# Substitutions in a nanobody against a Tistrella PqqD family protein

Target, a PqqD family protein from Tistrella: MPITPETTVTRNDDLMIAEIDGEVVLMHVDKGNYYGLDQIGSDIWERMAGPVSVADLHAALVADYEGDAEEIRADLMELLERMAEHDLVRVAA

Starting nanobody, numbered sequentially along the chain: EVQLLESGGGEVQPGGSLRLSCAASGFTSRRVIISWYRQAPGKQREWVSTIIGETYTFYAESVKGRFTISRDNAKNTLYLQMSSLRAEDTAVYYCAKSDIQSSPLKPIEPDYWGQGTLVTVKP

In silico complex, binder last:
Amino acid sequence: MPITPETTVTRNDDLMIAEIDGEVVLMHVDKGNYYGLDQIGSDIWERMAGPVSVADLHAALVADYEGDAEEIRADLMELLERMAEHDLVRVAA
Amino acid sequence: EVQLLESGGGEVQPGGSLRLSCAASGFTSRRVIISWYRQAPGKQREWVSTIIGETYTFYAESVKGRFTISRDNAKNTLYLQMSSLRAEDTAVYYCAKSDIQSSPLKPIEPDYWGQGTLVTVKP
Repeated sequence: MPITPETTVTRNDDLMIAEIDGEVVLMHVDKGNYYGLDQIGSDIWERMAGPVSVADLHAALVADYEGDAEEIRADLMELLERMAEHDLVRVAA
Repeated sequence: EVQLLESGGGEVQPGGSLRLSCAASGFTSRRVIISWYRQAPGKQREWVSTIIGETYTFYAESVKGRFTISRDNAKNTLYLQMSSLRAEDTAVYYCAKSDIQSSPLKPIEPDYWGQGTLVTVKP
């Protein structure tokens, strides 16, 4: 499913979550597949504690981070697409 | 050089208990994932249990409630306490280490494996 600004993202609730030194590690239940997030990825993960639209997530990041808004959007979209590819988030229109 | 040395395998009757050990050396970072895997003859290797850092422990559903992973920091040794053993637990058990890497999103795979220790639960 393509991700657009109107897309709502939700964490996959079948994940095991750990944190070390402020960085999140995710694991699928019963799979032993692990995914590490850096500081920025971990912050984005925490902002998805409840369902959130891509547009709202982008606006929050632009408000809180220094940088070009279009670069932030592109990096966010790439991260969300990779998260969806690895079944770490669920997406809905 | 990273080394992982498993021990504690052996033969046991159904319902019995064993404690596996994984003596680790050659690294000092606590940003590691340490896991137990097992491989039965003719089967794919499967995940059993994981400890991340010092406090996060996870278990495959097939062993939850029967196996306990723990760490002795003074000995740099990880343990897998196995109880209520069943025939389907028969396998070579491997200890594996992964580093936690910084990236926006990074799949984490084991970097180092031990040689394995055989657990046989008699029929």

All structures and changes in binding described here were computed, not measured.

1. Under P107M/I108E, predicted binding to the target was essentially unaffected. In the binder's CDR3, Pro107 had rested against target Tyr35 and His86, whereas methionine lay against Asn33 and Tyr35. Glu108 kept the main-chain hydrogen bond and packing that Ile108 had made with target Tyr34, but lost Tyr35. Main-chain pairing does not require a particular side chain, which may explain the tolerance. The starting sequence remained the working design.

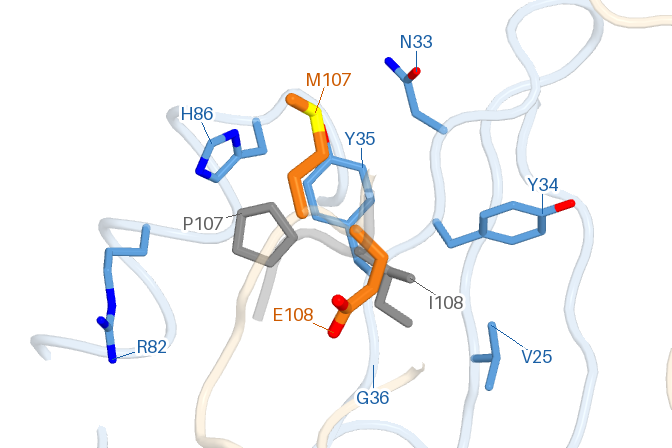
P107M/I108E near target Asn33, Tyr34, Tyr35 and His86, with old side chains in gray, new ones in orange and target residues in blue. In every panel, a dashed line is a polar contact in that particular model; a bond that most other predictions lack is treated as absent in the text.

2. The model said that I108T left the interface about as strong as before. Threonine, branched like isoleucine but polar, preserved the main-chain pairing with target Tyr34 and added a hydrogen bond to that residue's backbone. This may have offset the packing it lost against target Tyr35. The substitution was not kept.

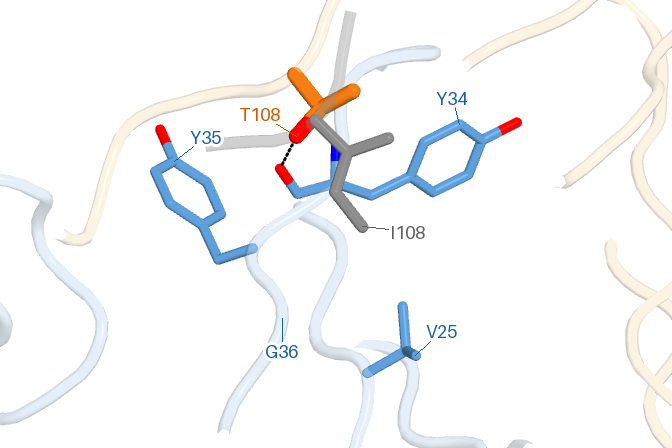
I108T beside target Tyr34 and Tyr35.

3. Per the model, I52W/Y56G probably lowered affinity for the target. In CDR2, Ile52 had touched target Ala18 and Tyr34, while the larger tryptophan met Ala18, Ile20 and Val25. Glycine, lacking a side chain, gave up the contacts of Tyr56 with target Ala18 and Glu19. Losing that ring was a plausible cost, although the substitutions were not tested separately. Neither was retained.

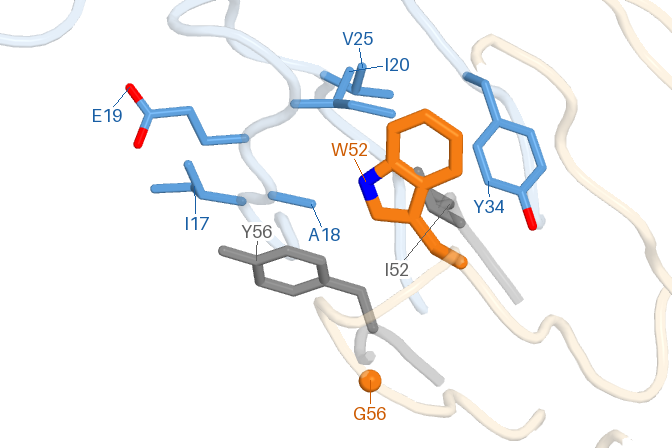
I52W/Y56G with target Ala18, Glu19, Ile20, Val25 and Tyr34.

4. The R31M variant was predicted to bind the target less well. Arg31 in CDR1 had formed salt bridges with target Asp21 and Glu23, whereas the uncharged methionine only leaned on target Ile20. This acidic patch appeared to favor a positive charge over a hydrophobic contact, and Arg31 stayed.

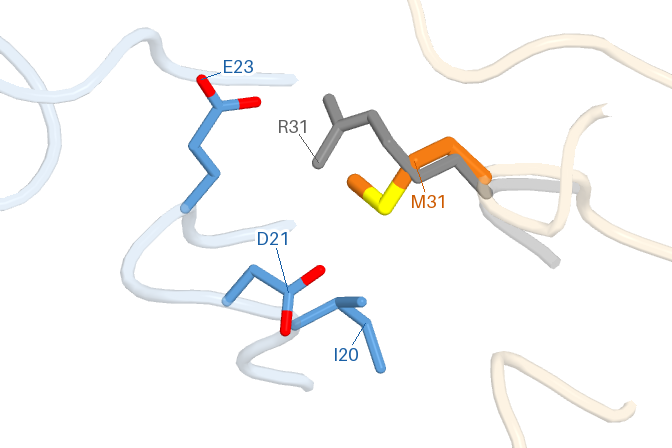
R31M near target Ile20, Asp21 and Glu23.

5. The computed outcome of S102T/K106A was a gain in binding. Ser102 and Lys106 in CDR3 had only grazed the target. Thr102 now hydrogen-bonded to target Glu23 and fitted against Glu23, Gly36, Leu37 and Asp38, while Ala106 paired its main chain with that of target Gly36. Threonine's extra methyl group and the removal of a long lysine may each have let the loop sit closer, but their shares could not be separated. This variant became the working design.

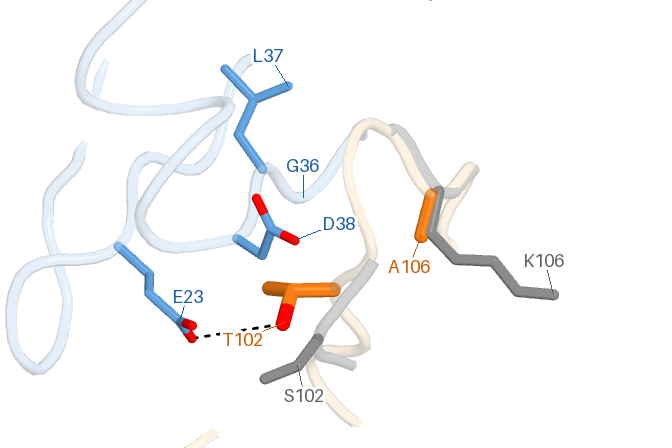
S102T/K106A alongside target Glu23, Gly36, Leu37 and Asp38.

6. When P107I was introduced into the working design, predicted binding improved. At this stage the binder's Pro107 touched only target Tyr35, while isoleucine reached His86 as well, and neighboring Ala106 settled against target Gly36. A branched hydrophobic side chain seemed to suit these rings. The methionine tried earlier, alongside I108E, had missed His86. P107I was carried forward.

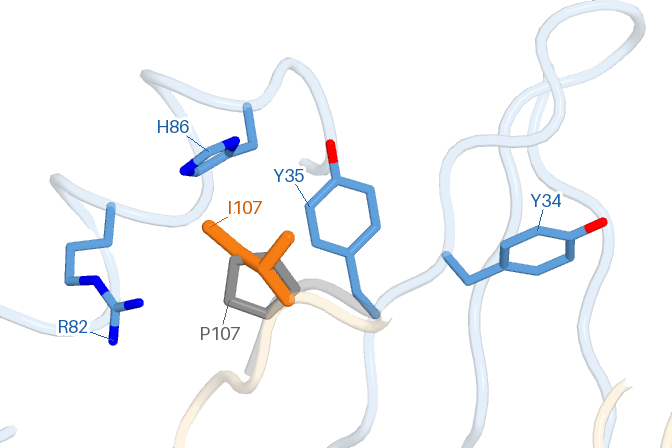
P107I with target Tyr34, Tyr35, Arg82 and His86.

7. Under I52D/Y56P, modelled binding was far worse. Between them, the binder's Ile52 and Tyr56 had covered target Ala18, Glu19 and Ile20, and neither replacement held a lasting contact. The hydrogen bond from binder Ser35 to target Tyr34 also disappeared. Aspartate is a poor match for nonpolar side chains and proline restricts the backbone, so either could have pulled CDR2 off this strand. The variant was discarded.

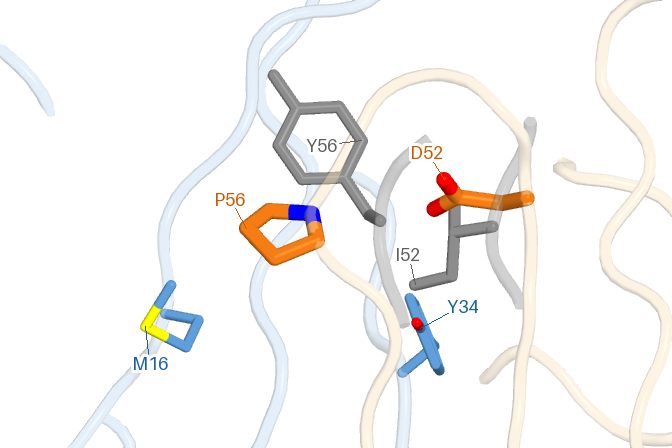
I52D/Y56P with target Met16 and Tyr34, the old binder overlaid on the new pose.

8. The model indicated that I33R/I108F greatly weakened the interface. Ile33 in CDR1 and Ile108 in CDR3 had both pressed against target Tyr34. The variant could not be placed reliably on the target, so its new contacts were unknown, and crowding of Tyr34 by the larger side chains was only a possible explanation. Both isoleucines stayed.

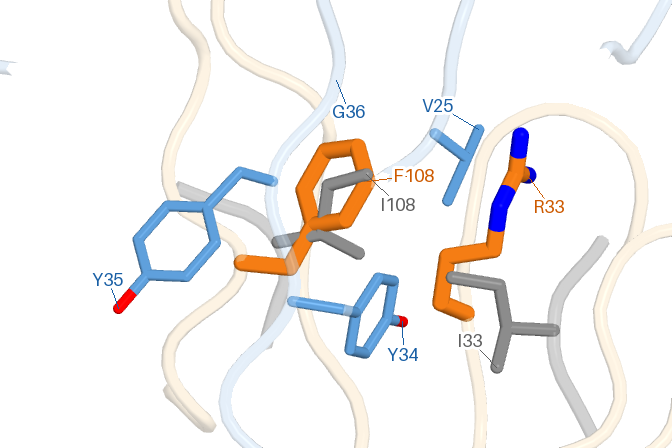
I33R/I108F with target Val25, Tyr34, Tyr35 and Gly36.

9. According to the model, S103G/P110I probably boosted affinity. In CDR3, Gly103 made the same main-chain hydrogen bond to target Asp38 as serine had, and position 110 had no persistent target contact before or after. The contacts did not explain the gain, though either substitution might have altered the loop's flexibility. Both entered the working design.

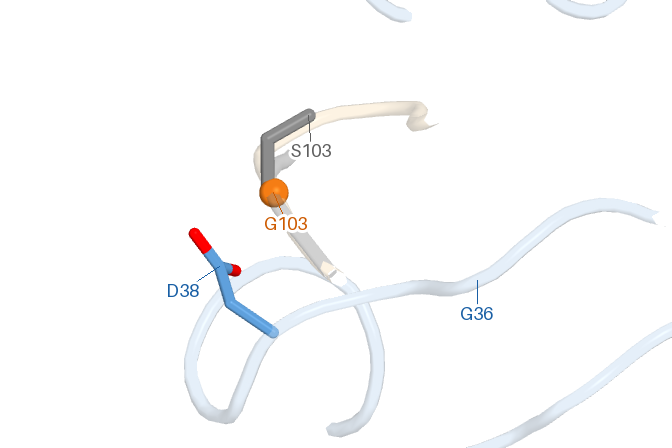
S103G beside target Gly36 and Asp38.

10. The G103Y/P104N variant was expected to bind the target worse. Tyr103 lost the main-chain bond that glycine had made with target Asp38. That target residue instead paired with the backbones of binder Thr102 and Asn104, the latter replacing a proline that had hardly met the target. The shifted bonding suggested a rearranged, less favorable loop tip, and the variant was dropped.

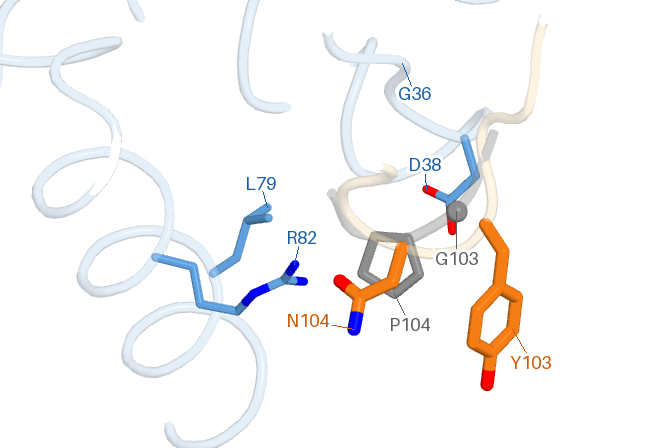
G103Y/P104N near target Gly36, Asp38, Leu79 and Arg82.

11. The predicted outcome of F58A was no real change in binding. Alanine at this CDR2 position still touched target Met16, as phenylalanine had. Binder Ile52 and Thr50 picked up contacts with target Met16 and Met27, respectively, while binder Arg30 lost its salt bridge to target Asp21. The ring seemed dispensable, perhaps because its neighbors compensated, but the working design kept Phe58.

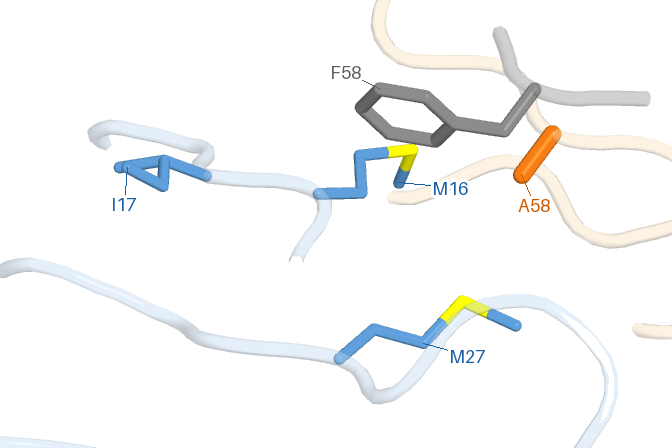
F58A with target Met16, Ile17 and Met27.

12. When R30F/F58L was introduced into the working design, computed binding declined. In CDR1, Phe30 lost the salt bridge from arginine to target Asp21 and found no stable contact in return. Leu58 touched target Met27 as well as Met16. This pair alone could not show which substitution was responsible, and neither was kept.

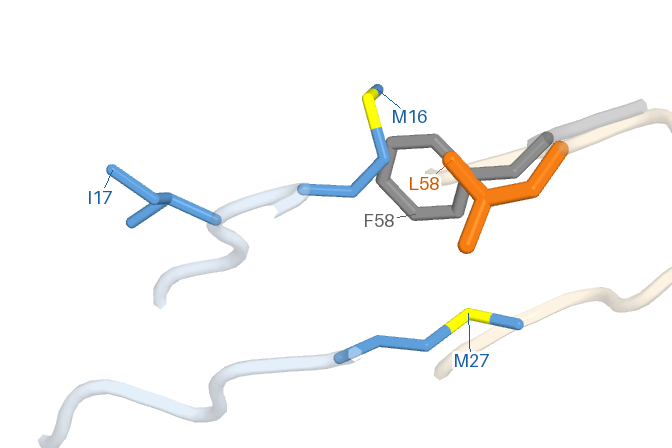
F58L, from the R30F/F58L variant, near target Met16, Ile17 and Met27.

13. Under F58L alone, predicted binding was also worse, so the preceding loss could not be assigned to R30F. Leucine still met target Met16, but binder Ile52 lost contact with target Val25, and binder Tyr56 lost its hydrogen bond to the backbone of target Glu19. Since alanine had been tolerated, the likelier cause was leucine's shape disturbing CDR2, not the missing ring. Phe58 stayed.

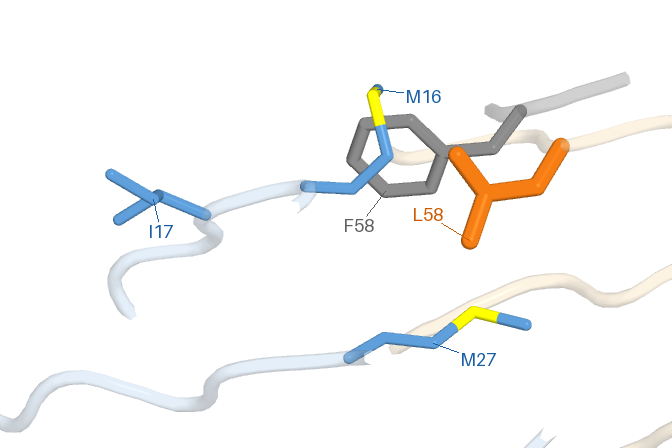
F58L alone with target Met16, Ile17 and Met27.

14. The model said that T50K weakened the interface. Like Thr50 in CDR2, lysine touched and hydrogen-bonded to target Tyr34, and it also reached Met27. However, the hydrogen bonds from binder Ser35 to target Tyr34 and from binder Tyr56 to target Glu19 were lost. A long, charged side chain may have unsettled a site that suited a small polar one. It was not adopted.

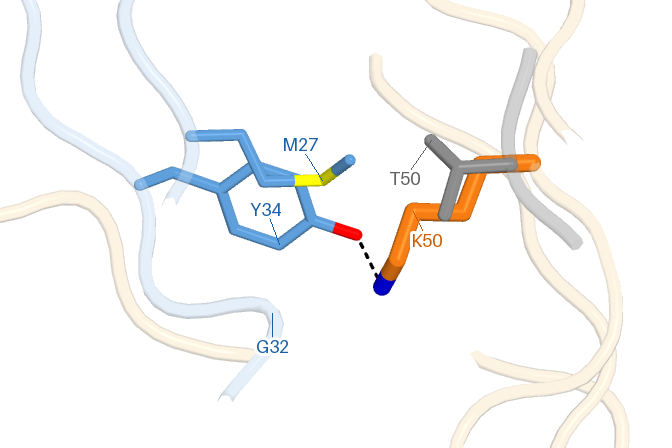
T50K among target Met27, Gly32 and Tyr34.

15. Per the model, I34L/T57L probably did not alter affinity. Neither binder position, 34 in CDR1 or 57 in CDR2, engaged the target consistently with the old or the new side chain, which fitted the neutral result. The working design was unchanged.

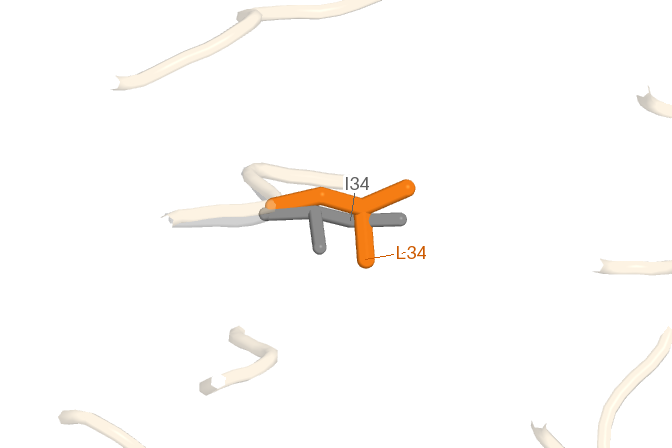
The binder's I34L substitution, with no target residue near enough to be drawn.

16. The G103N/I108R variant was predicted to bind far worse. Asn103 lost the main-chain bond to target Asp38 and only brushed Gly36. Arg108 still touched target Tyr34, but lost both the main-chain pairing with it and the packing against Tyr35. CDR3 thus appeared to loosen at both ends of this target strand, though neither substitution was tested alone. The variant was set aside.

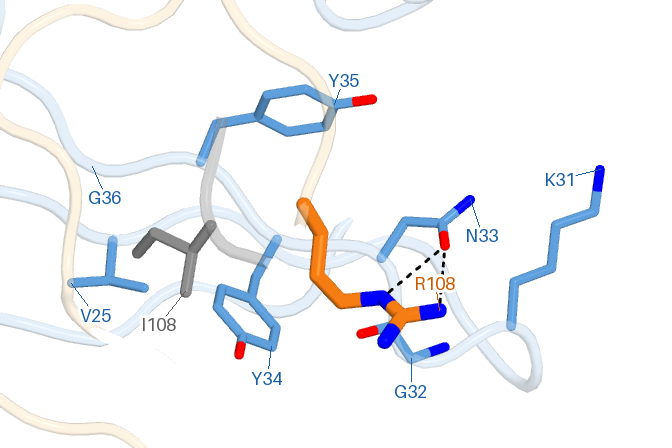
I108R near target Asn33, Tyr34, Tyr35 and Gly36.

The best design overall was variant 9, which carried S102T/S103G/K106A/P107I/P110I and was predicted to bind far better than the starting nanobody.

Final sequence: EVQLLESGGGEVQPGGSLRLSCAASGFTSRRVIISWYRQAPGKQREWVSTIIGETYTFYAESVKGRFTISRDNAKNTLYLQMSSLRAEDTAVYYCAKSDIQTGPLAIIEIDYWGQGTLVTVKP

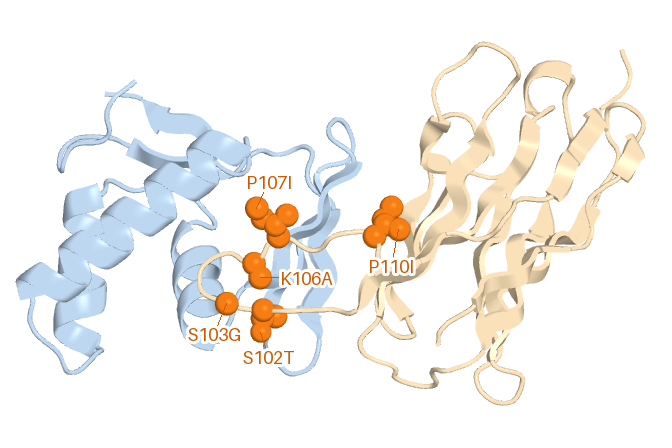
The whole final complex, with the target in pale blue, the binder in pale orange and the side chains that differ from the start as orange spheres.

Taken together, the predictions favored a CDR3 lying closely along target residues Tyr34 to Asp38, held by main-chain hydrogen bonds from binder Gly103, Ala106 and Ile108. Every gain came from this loop: a branched hydrophobic residue at 107, threonine at 102 together with alanine at 106, and glycine at 103 together with isoleucine at 110. Binder Leu105, which was never varied, sat among target Tyr35, Leu37, Arg82, Met83 and Leu88.

Outside CDR3, the predictions favored a positive charge at binder position 31, facing target Asp21 and Glu23, and a small polar residue at binder position 50, beside target Tyr34. They also favored keeping the binder's hydrophobic Ile52 and aromatic Tyr56 over the target strand around Ala18.

On the binder, Thr108 and Ala58 were tolerated, while Met31, Lys50 and Leu58 each lowered predicted binding. With less certainty, because the substitutions came in pairs, the predictions also argued against stripping the packing at 52 and 56, placing tyrosine or asparagine at 103, or putting a residue as large as phenylalanine or arginine at 108.